Scientist: How does a binder grip a patch of loops where aromatic rings sit among charged and polar side chains? That is the problem posed by this site on a low-complexity protein from Cyanophyceae, and the binder is a nanobody.

Target sequence: MLELYRQGQRNFSNIDLSNAQLRSVVLIGIDLRGSTLNKADLSSANLIESNLTGANLIETNLRGALLRGANFSDADLSWANLTWSNSSNSKFIRANLSVTNFSGANLIEADFTGSIMKGSNLRGTNLRGAIFKNLRTCADTEFSGVRNLDDRTRLYLCTIASGTHPFTKNDSRQTLGCPI

Starting nanobody: QVQLVESGGGLVQAGGSLRLSCAVSGRTSSVRVVGWFRQAPGKEREFVAGIARFNDFSYVADSAKGRFTISRDNAKNSVYLQMDSLKPEDTALYYCAAIRNLRDLRPWEEEKYDYWGQGTQVTVSS

A model of the two together, with the target as the first chain:
């Protein structure tokens, strides 16, 4: 894959990259639609403007990855590590984000429309302009220290927030500052 | 099938340190959460610390917070409990345990754990 990418190929849809060691690789604009990347190490990888629509990213390591404008719509990111990533302008539309770790990520203008966020961790993220529309759930999600979350979005999240994060043990509504 | 083997226990003076290891074998890729529990004589088994191996979520019980650190090395299929500033009340049999089923994410509840090690004794003398 990497040699073909260096030669200009961008379409790598529906390939198997499970457990792949891709730390710090440059894959700007790559098309990985429907690909299997579960347990792959993409830490510090450059995936700016990549297409990961419908990909299997279960337990994928994306720590510190550059994901600006990346498309994860319909992807399964359950149990993935996106800590400290730059995920600005990324799309998580209808994604499965169950137990996904976003701690410290830049999520400016990220789109979570229709996603599942059960047990996710958004601690310390920048949520300026982030879209939380028609979430399927955000039960058990950690929101401590989120920055730039607008008041209307906070109120919406407070109408659906419930439960306790499985690892931080913080009450989800309390981490949002929701009214009793 | 998953097997868990603890090591690194022993006798230590108060204020000392020990590092416990939990070696995971068998279908190791199916193990997402490893926890440490302990049971002192005459007491119920209690949660000490837990870690999600692939996304680095971790939690340390209040009684050990600031003194104990949990970590993992997936290349060695191992999870470690570093125990510093040990006190006599830390004397217990220490178990590692693993969760495969993620339907109910309460890693501090021992009934959520599918597999258990045999335990390693930690004795802290005054």
């Amino acid at each position: 894959m990497l040699e073909l990418y260096r030669q200009g190929q961008r379409n790598f849809s529906n390939i198997d990259l499970s457990n792949a060691q891709l730390r710090s690789v440059v894959l700007i604009g790559i098309d990985l639609r429907g690909s299997t990347l579960n347990k792959a190490d993409l830490s510090s990888a450059n995936l700016i403007e990549s297409n990961l629509t419908g990909a299997n990213l279960i337990e994928t390591n994306l720590r510190g990855a550059l994901l600006r404008g990346a498309n994860f719509s319909d992807a399964d990111l359950s149990w993935a590590n996106l800590t400290w990533s730059n995920s600005s302008n990324s799309k998580f539309i209808r994604a499965n984000l169950s137990v996904t770790n976003f701690s410290g990520a830049n999520l400016i203008e990220a789109d979570f429309t229709g996603s599942i966020m059960k047990g996710s961790n958004l601690r310390g993220t920048n949520l300026r302009g982030a879209i939380f529309k028609n979430l399927r759930t955000c039960a058990d999600t950690e929101f401590s220290g989120v920055r730039n979350l607008d008041d209307r979005t906070r109120l919406y999240l407070c109408t659906i927030a419930s439960g306790t994060h499985p690892f931080t043990k913080n009450d989800s509504r309390q981490t949002l500052g929701c009214p009793i | 099938q998953v097997q868990l083997v603890e090591s690194g226990g022993g006798l230590v003076q108060a204020g000392g340190s020990l590092r416990l290891s939990c070696a995971v074998s068998g279908r190791t890729s199916s193990v997402r959460v490893v926890g440490w529990f302990r049971q002192a004589p005459g007491k119920e088994r209690e949660f000490v610390a837990g870690i999600a191996r692939f996304n680095d979520f971790s939690y340390v019980a209040d009684s050990a917070k600031g003194r104990f650190t949990i970590s993992r090395d997936n290349a060695k299929n191992s999870v470690y409990l570093q125990m510093d500033s040990l006190k006599p009340e830390d004397t217990a049999l220490y178990y590692c345990a693993a969760i495969r089923n993620l339907r109910d994410l309460r890693p501090w509840e021992e009934e959520k754990y599918d597999y258990w090690g045999q335990g390693t004794q930690v004795t802290v003398s005054s």

Colleague: Every structure and binding effect here is computed, not measured. Numbering is sequential along each chain, with no antibody scheme. The target offers nonpolar surface at W79, V99, P166 and F167, amides at N81 and N101, and charges including K39 and E59. The nanobody meets these with all three CDR loops, and the starting design is the current lead.

Scientist: Take R to K at position 32, in CDR1. Suppose I claim this mutant binds better than the current lead. Do you agree?

Colleague: I disagree; it is predicted to be about equal, so the lead stays. Both side chains form a salt bridge with target E59 and rest against W79. Lysine no longer packs against E59, but keeping the charge seems sufficient.

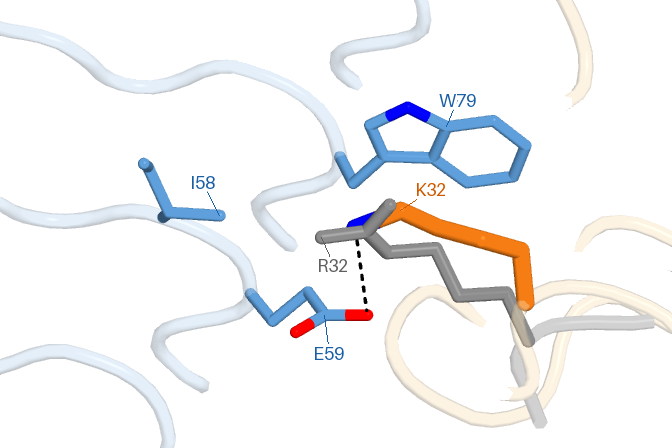
R to K at position 32 with target I58, E59 and W79; close-ups show the old side chain in gray, the new in orange and the target in blue. The close-ups each come from a single predicted structure, whose polar contacts are dashed; the discussion ignores those that don't recur across predictions.

Scientist: Does D to T at position 56, in CDR2, weaken binding?

Colleague: Yes, severely, in the prediction. The aspartate only grazes target N81 and N101, yet the mutant has no reliable bound arrangement. Those light contacts don't explain the loss; perhaps aspartate helps shape the loop.

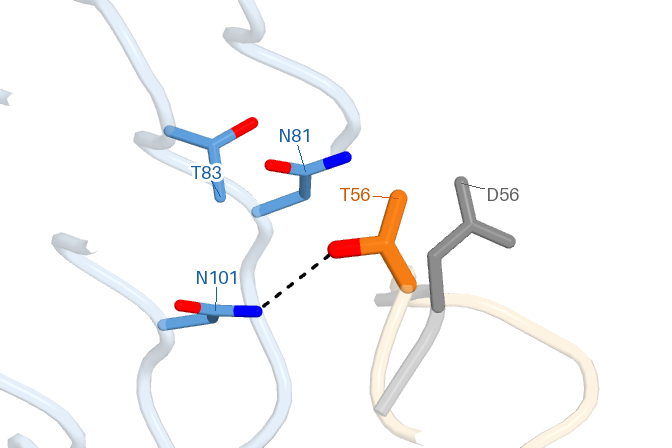
D to T at position 56 with target N81, T83 and N101.

Scientist: Is binding gained or reduced with R to V at position 32 plus F to W at position 57, in CDR2?

Colleague: Greatly reduced, by the prediction. The lead's F57 nestles among target V99, T100, N101, N121, H165 and F167, whereas this mutant cannot be placed with confidence. Valine cannot form the salt bridge with E59, and tryptophan may be too bulky, but either could be responsible.

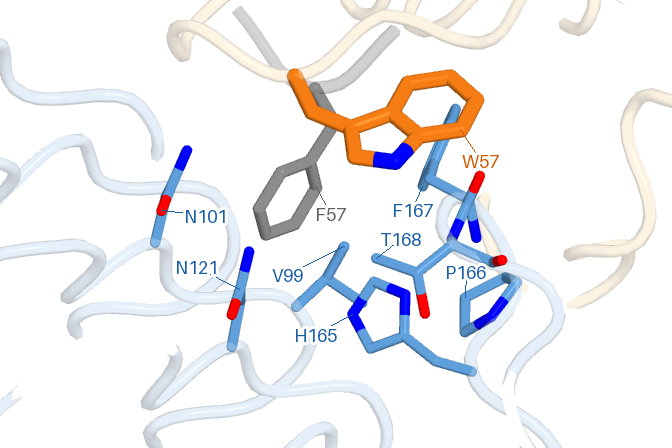
F to W at position 57, with the mutant laid onto the earlier pose, near target V99, N101, N121 and H165 through T168.

Scientist: Would P to W at position 107, in CDR3, be preferred over the current lead?

Colleague: Yes, it is predicted to bind better and becomes the current lead. Proline lies against target P166 and F167. Tryptophan keeps the F167 contact and adds a hydrogen bond to the backbone of P166. Proline has no NH to donate, so supplying a donor plausibly helps.

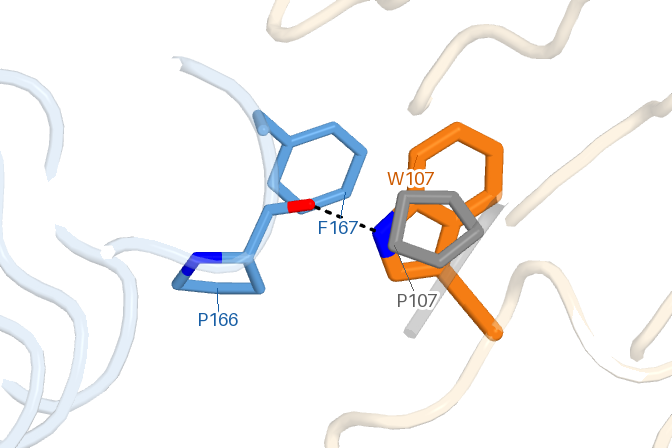
P to W at position 107 with target P166 and F167.

Scientist: Would L to Y at position 105, also in CDR3, make a stronger or weaker candidate?

Colleague: Weaker, the prediction suggests, so leucine stays. It touches target W79, V99 and P166. Tyrosine keeps the latter two and reaches K118 but leaves W79. The flat ring may fit this space less well, despite new polar contacts elsewhere from the nanobody's D56.

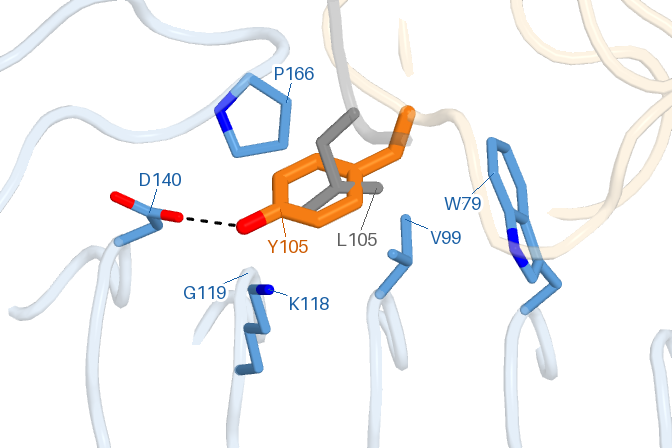
L to Y at position 105 with target W79, V99, K118, G119, D140 and P166.

Scientist: Say I claim that F to M at position 57 improves on the current lead. Agree or disagree?

Colleague: Agree; predicted binding is far better, and this becomes the current lead. Methionine keeps the ring's contacts with target V99, N101, N121, H165 and F167, giving up T100, while the nanobody's N55 regains packing against N101. A flexible nonpolar chain probably follows this partly polar pocket better than a rigid ring.

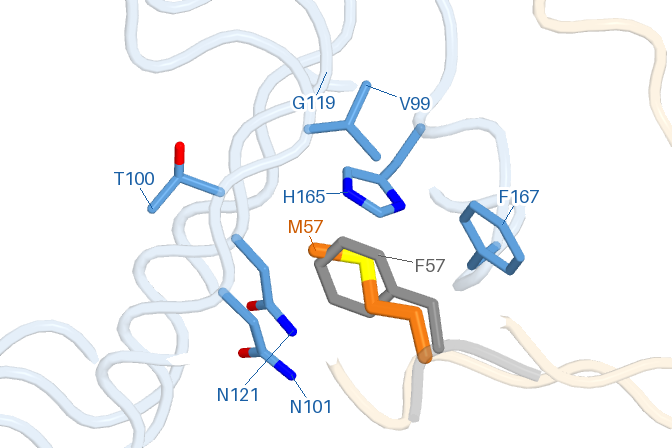
F to M at position 57 with target V99, T100, N101, G119, N121, H165 and F167.

Scientist: Does L to F at position 105 weaken binding?

Colleague: Yes, the predicted loss is large, and leucine stays. In this lead it spans target W79, V99, K118 and P166, whereas phenylalanine touches only W79 and F167. Since tyrosine also fares worse, the position seems to suit a branched aliphatic chain better than a ring.

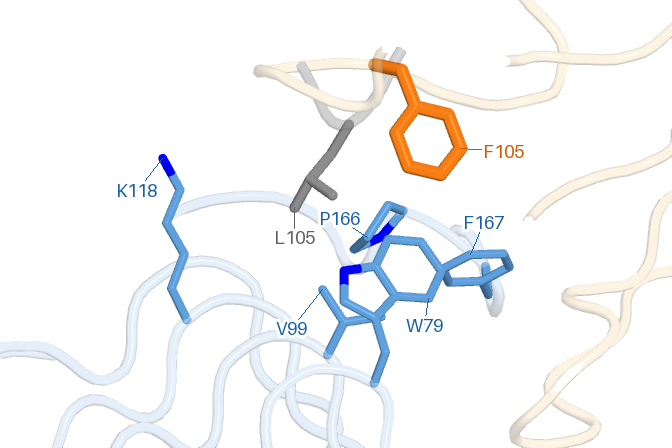
L to F at position 105 with target W79, V99, K118, P166 and F167.

Scientist: Is binding gained or reduced with R to K at position 106 and W to V at position 107, both in CDR3?

Colleague: Gained, as modelled, and the current lead takes both. R106 has no lasting target contact, and lysine just brushes P166. Valine still meets target F167, and its hydrogen bond with P166 runs backbone to backbone, which needs no large side chain. The nanobody's L105 and W108 also reach F167, though L105 leaves V99. The loop may sit more snugly, but neither substitution can be credited alone.

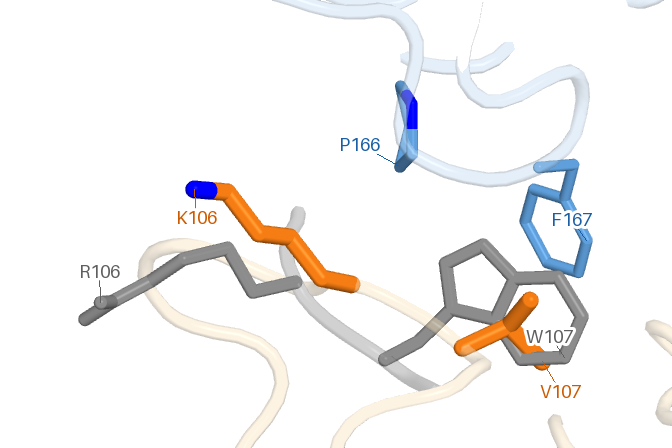
W to V at position 107 and R to K at position 106, with the old binder laid onto the new pose, near target P166 and F167.

Scientist: Would I to W at position 51, in CDR2, be preferred over the current lead?

Colleague: No, the lead is predicted to bind better. Isoleucine skims target F167, and tryptophan makes no consistent contact. The effect looks indirect: the nanobody's R32 leaves target W79 and approaches the like-charged K39, while its L105 loses F167. A new salt bridge from its D104 to target K118 apparently doesn't compensate.

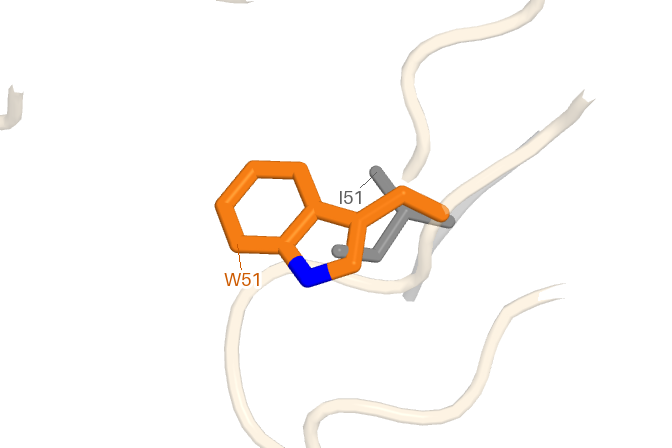
I to W at position 51, with no target residue close enough to be drawn.

Scientist: On the current lead, would R to K at position 32 make a stronger or weaker candidate?

Colleague: Neither; it is predicted to be equivalent, and arginine stays. Lysine reproduces the packing against target E59 and W79 as well as the salt bridge. Again, either long, positive side chain seems to serve.

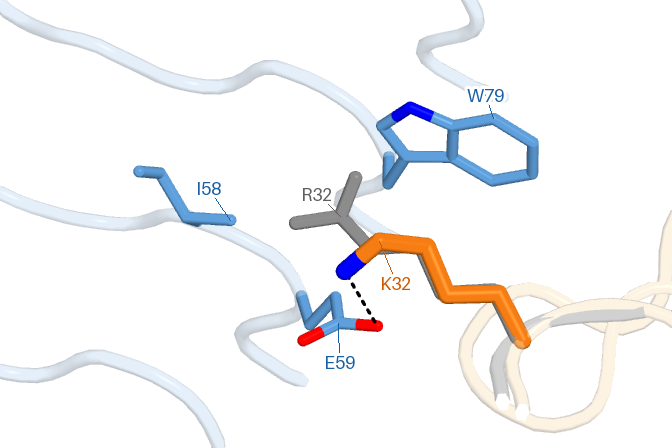
R to K at position 32 with target I58, E59 and W79.

Scientist: My next claim is that R to Y at position 32 with D to L at position 56 beats the current lead. Do you agree?

Colleague: No, it is predicted to bind worse. Tyrosine still lies against target E59 and W79 but cannot form the salt bridge. Leucine grazes only N81, where aspartate also reaches N101. Each substitution removes a charge, and their effects can't be separated.

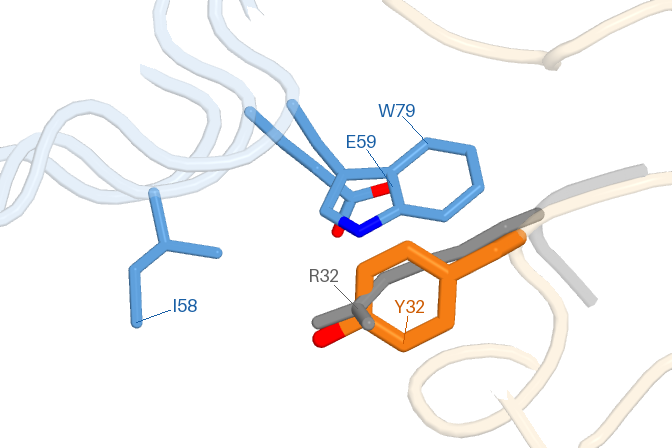
R to Y at position 32 with target I58, E59 and W79.

Scientist: Does I to F at position 51 weaken binding?

Colleague: No, predicted binding looks unaffected, and the lead stays. Phenylalanine skims target F167 just as isoleucine does, and the nanobody's D56 gains a hydrogen bond to target N81 without evident benefit. There may be room here for a small ring but not for tryptophan.

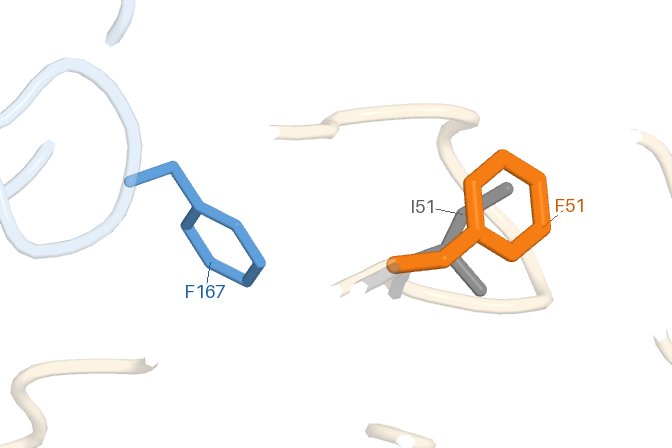
I to F at position 51 with target F167.

Scientist: Is binding gained or reduced with R to Y at position 32 and N to Y at position 55, in CDR2?

Colleague: Sharply reduced, in the prediction. Y32 loses the salt bridge to target E59 and the contact with W79. Y55 keeps the hydrogen bond to the backbone of target V99, but loses the one to N101 and the packing against A80 and N81. The nanobody's A52 and F54 also lose their contacts, despite new salt bridges elsewhere. The ring may displace CDR2, though this pair doesn't isolate it.

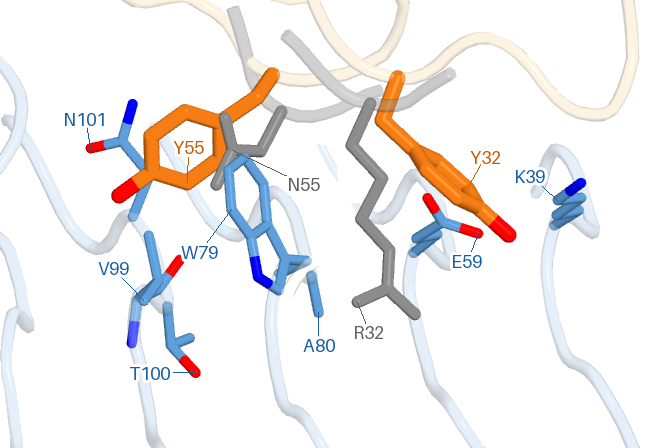
N to Y at position 55 and R to Y at position 32 with target K39, E59, W79, A80, V99, T100 and N101.

Scientist: Would V to F at position 107 be preferred over the current lead?

Colleague: No, the modelled binding favors the lead. Phenylalanine contacts target P166 and F167 but loses the backbone hydrogen bond, and the nanobody's L105 and W108 come off F167. Since tryptophan improves on proline and makes a hydrogen bond here, that bond may matter more than size alone.

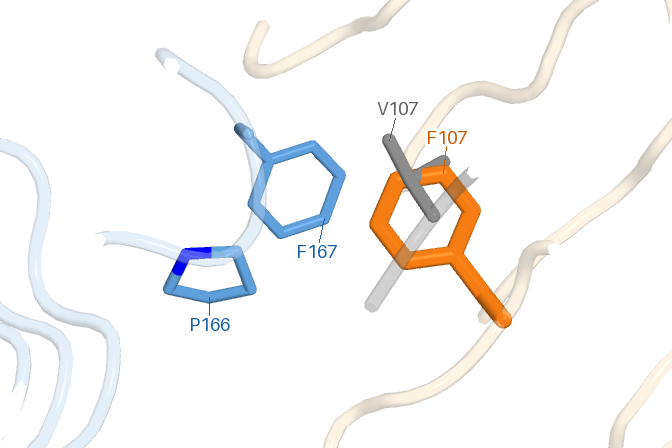
V to F at position 107 with target P166 and F167.

Scientist: Would S to D at position 29, in CDR1, make a stronger or weaker candidate?

Colleague: Neither; it is predicted to be about the same, so serine stays. Both residues hydrogen-bond to target K39 through their backbone. Aspartate forms no salt bridge with that lysine, which may be why its charge adds nothing.

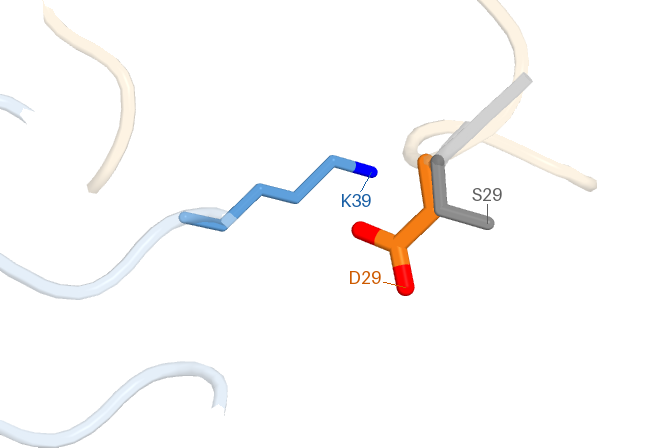
S to D at position 29 with target K39.

Scientist: Which design comes out best overall?

Colleague: The one with F to M at position 57, R to K at position 106 and P to V at position 107. It is predicted to bind far better than the start, with a confidently modelled interface.

Final nanobody: QVQLVESGGGLVQAGGSLRLSCAVSGRTSSVRVVGWFRQAPGKEREFVAGIARFNDMSYVADSAKGRFTISRDNAKNSVYLQMDSLKPEDTALYYCAAIRNLRDLKVWEEEKYDYWGQGTQVTVSS

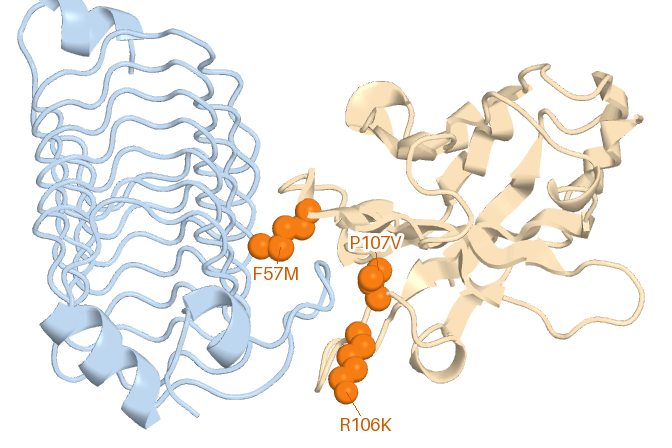
The whole final complex, with the target pale blue, the binder pale orange and side chains that differ from the start as orange spheres.

Scientist: So what does this target want from a binder?

Colleague: The predictions favor nonpolar cover for target W79, P166 and F167, anchored by polar contacts. On the nanobody, that means flexible methionine at 57, leucine at 105, and a residue at 107 that hydrogen-bonds to the backbone of target P166, best seen with valine alongside K106. They favor keeping arginine or lysine at 32 opposite target E59, along with N55 and D56, though the evidence for N55 and for needing that positive charge comes from paired substitutions. The nanobody's V33, A52, F54, Y59, L102 and W108 complete the packing but are untested. The predictions argue against rings at 105, tryptophan at 51, threonine at 56, and proline or phenylalanine at 107.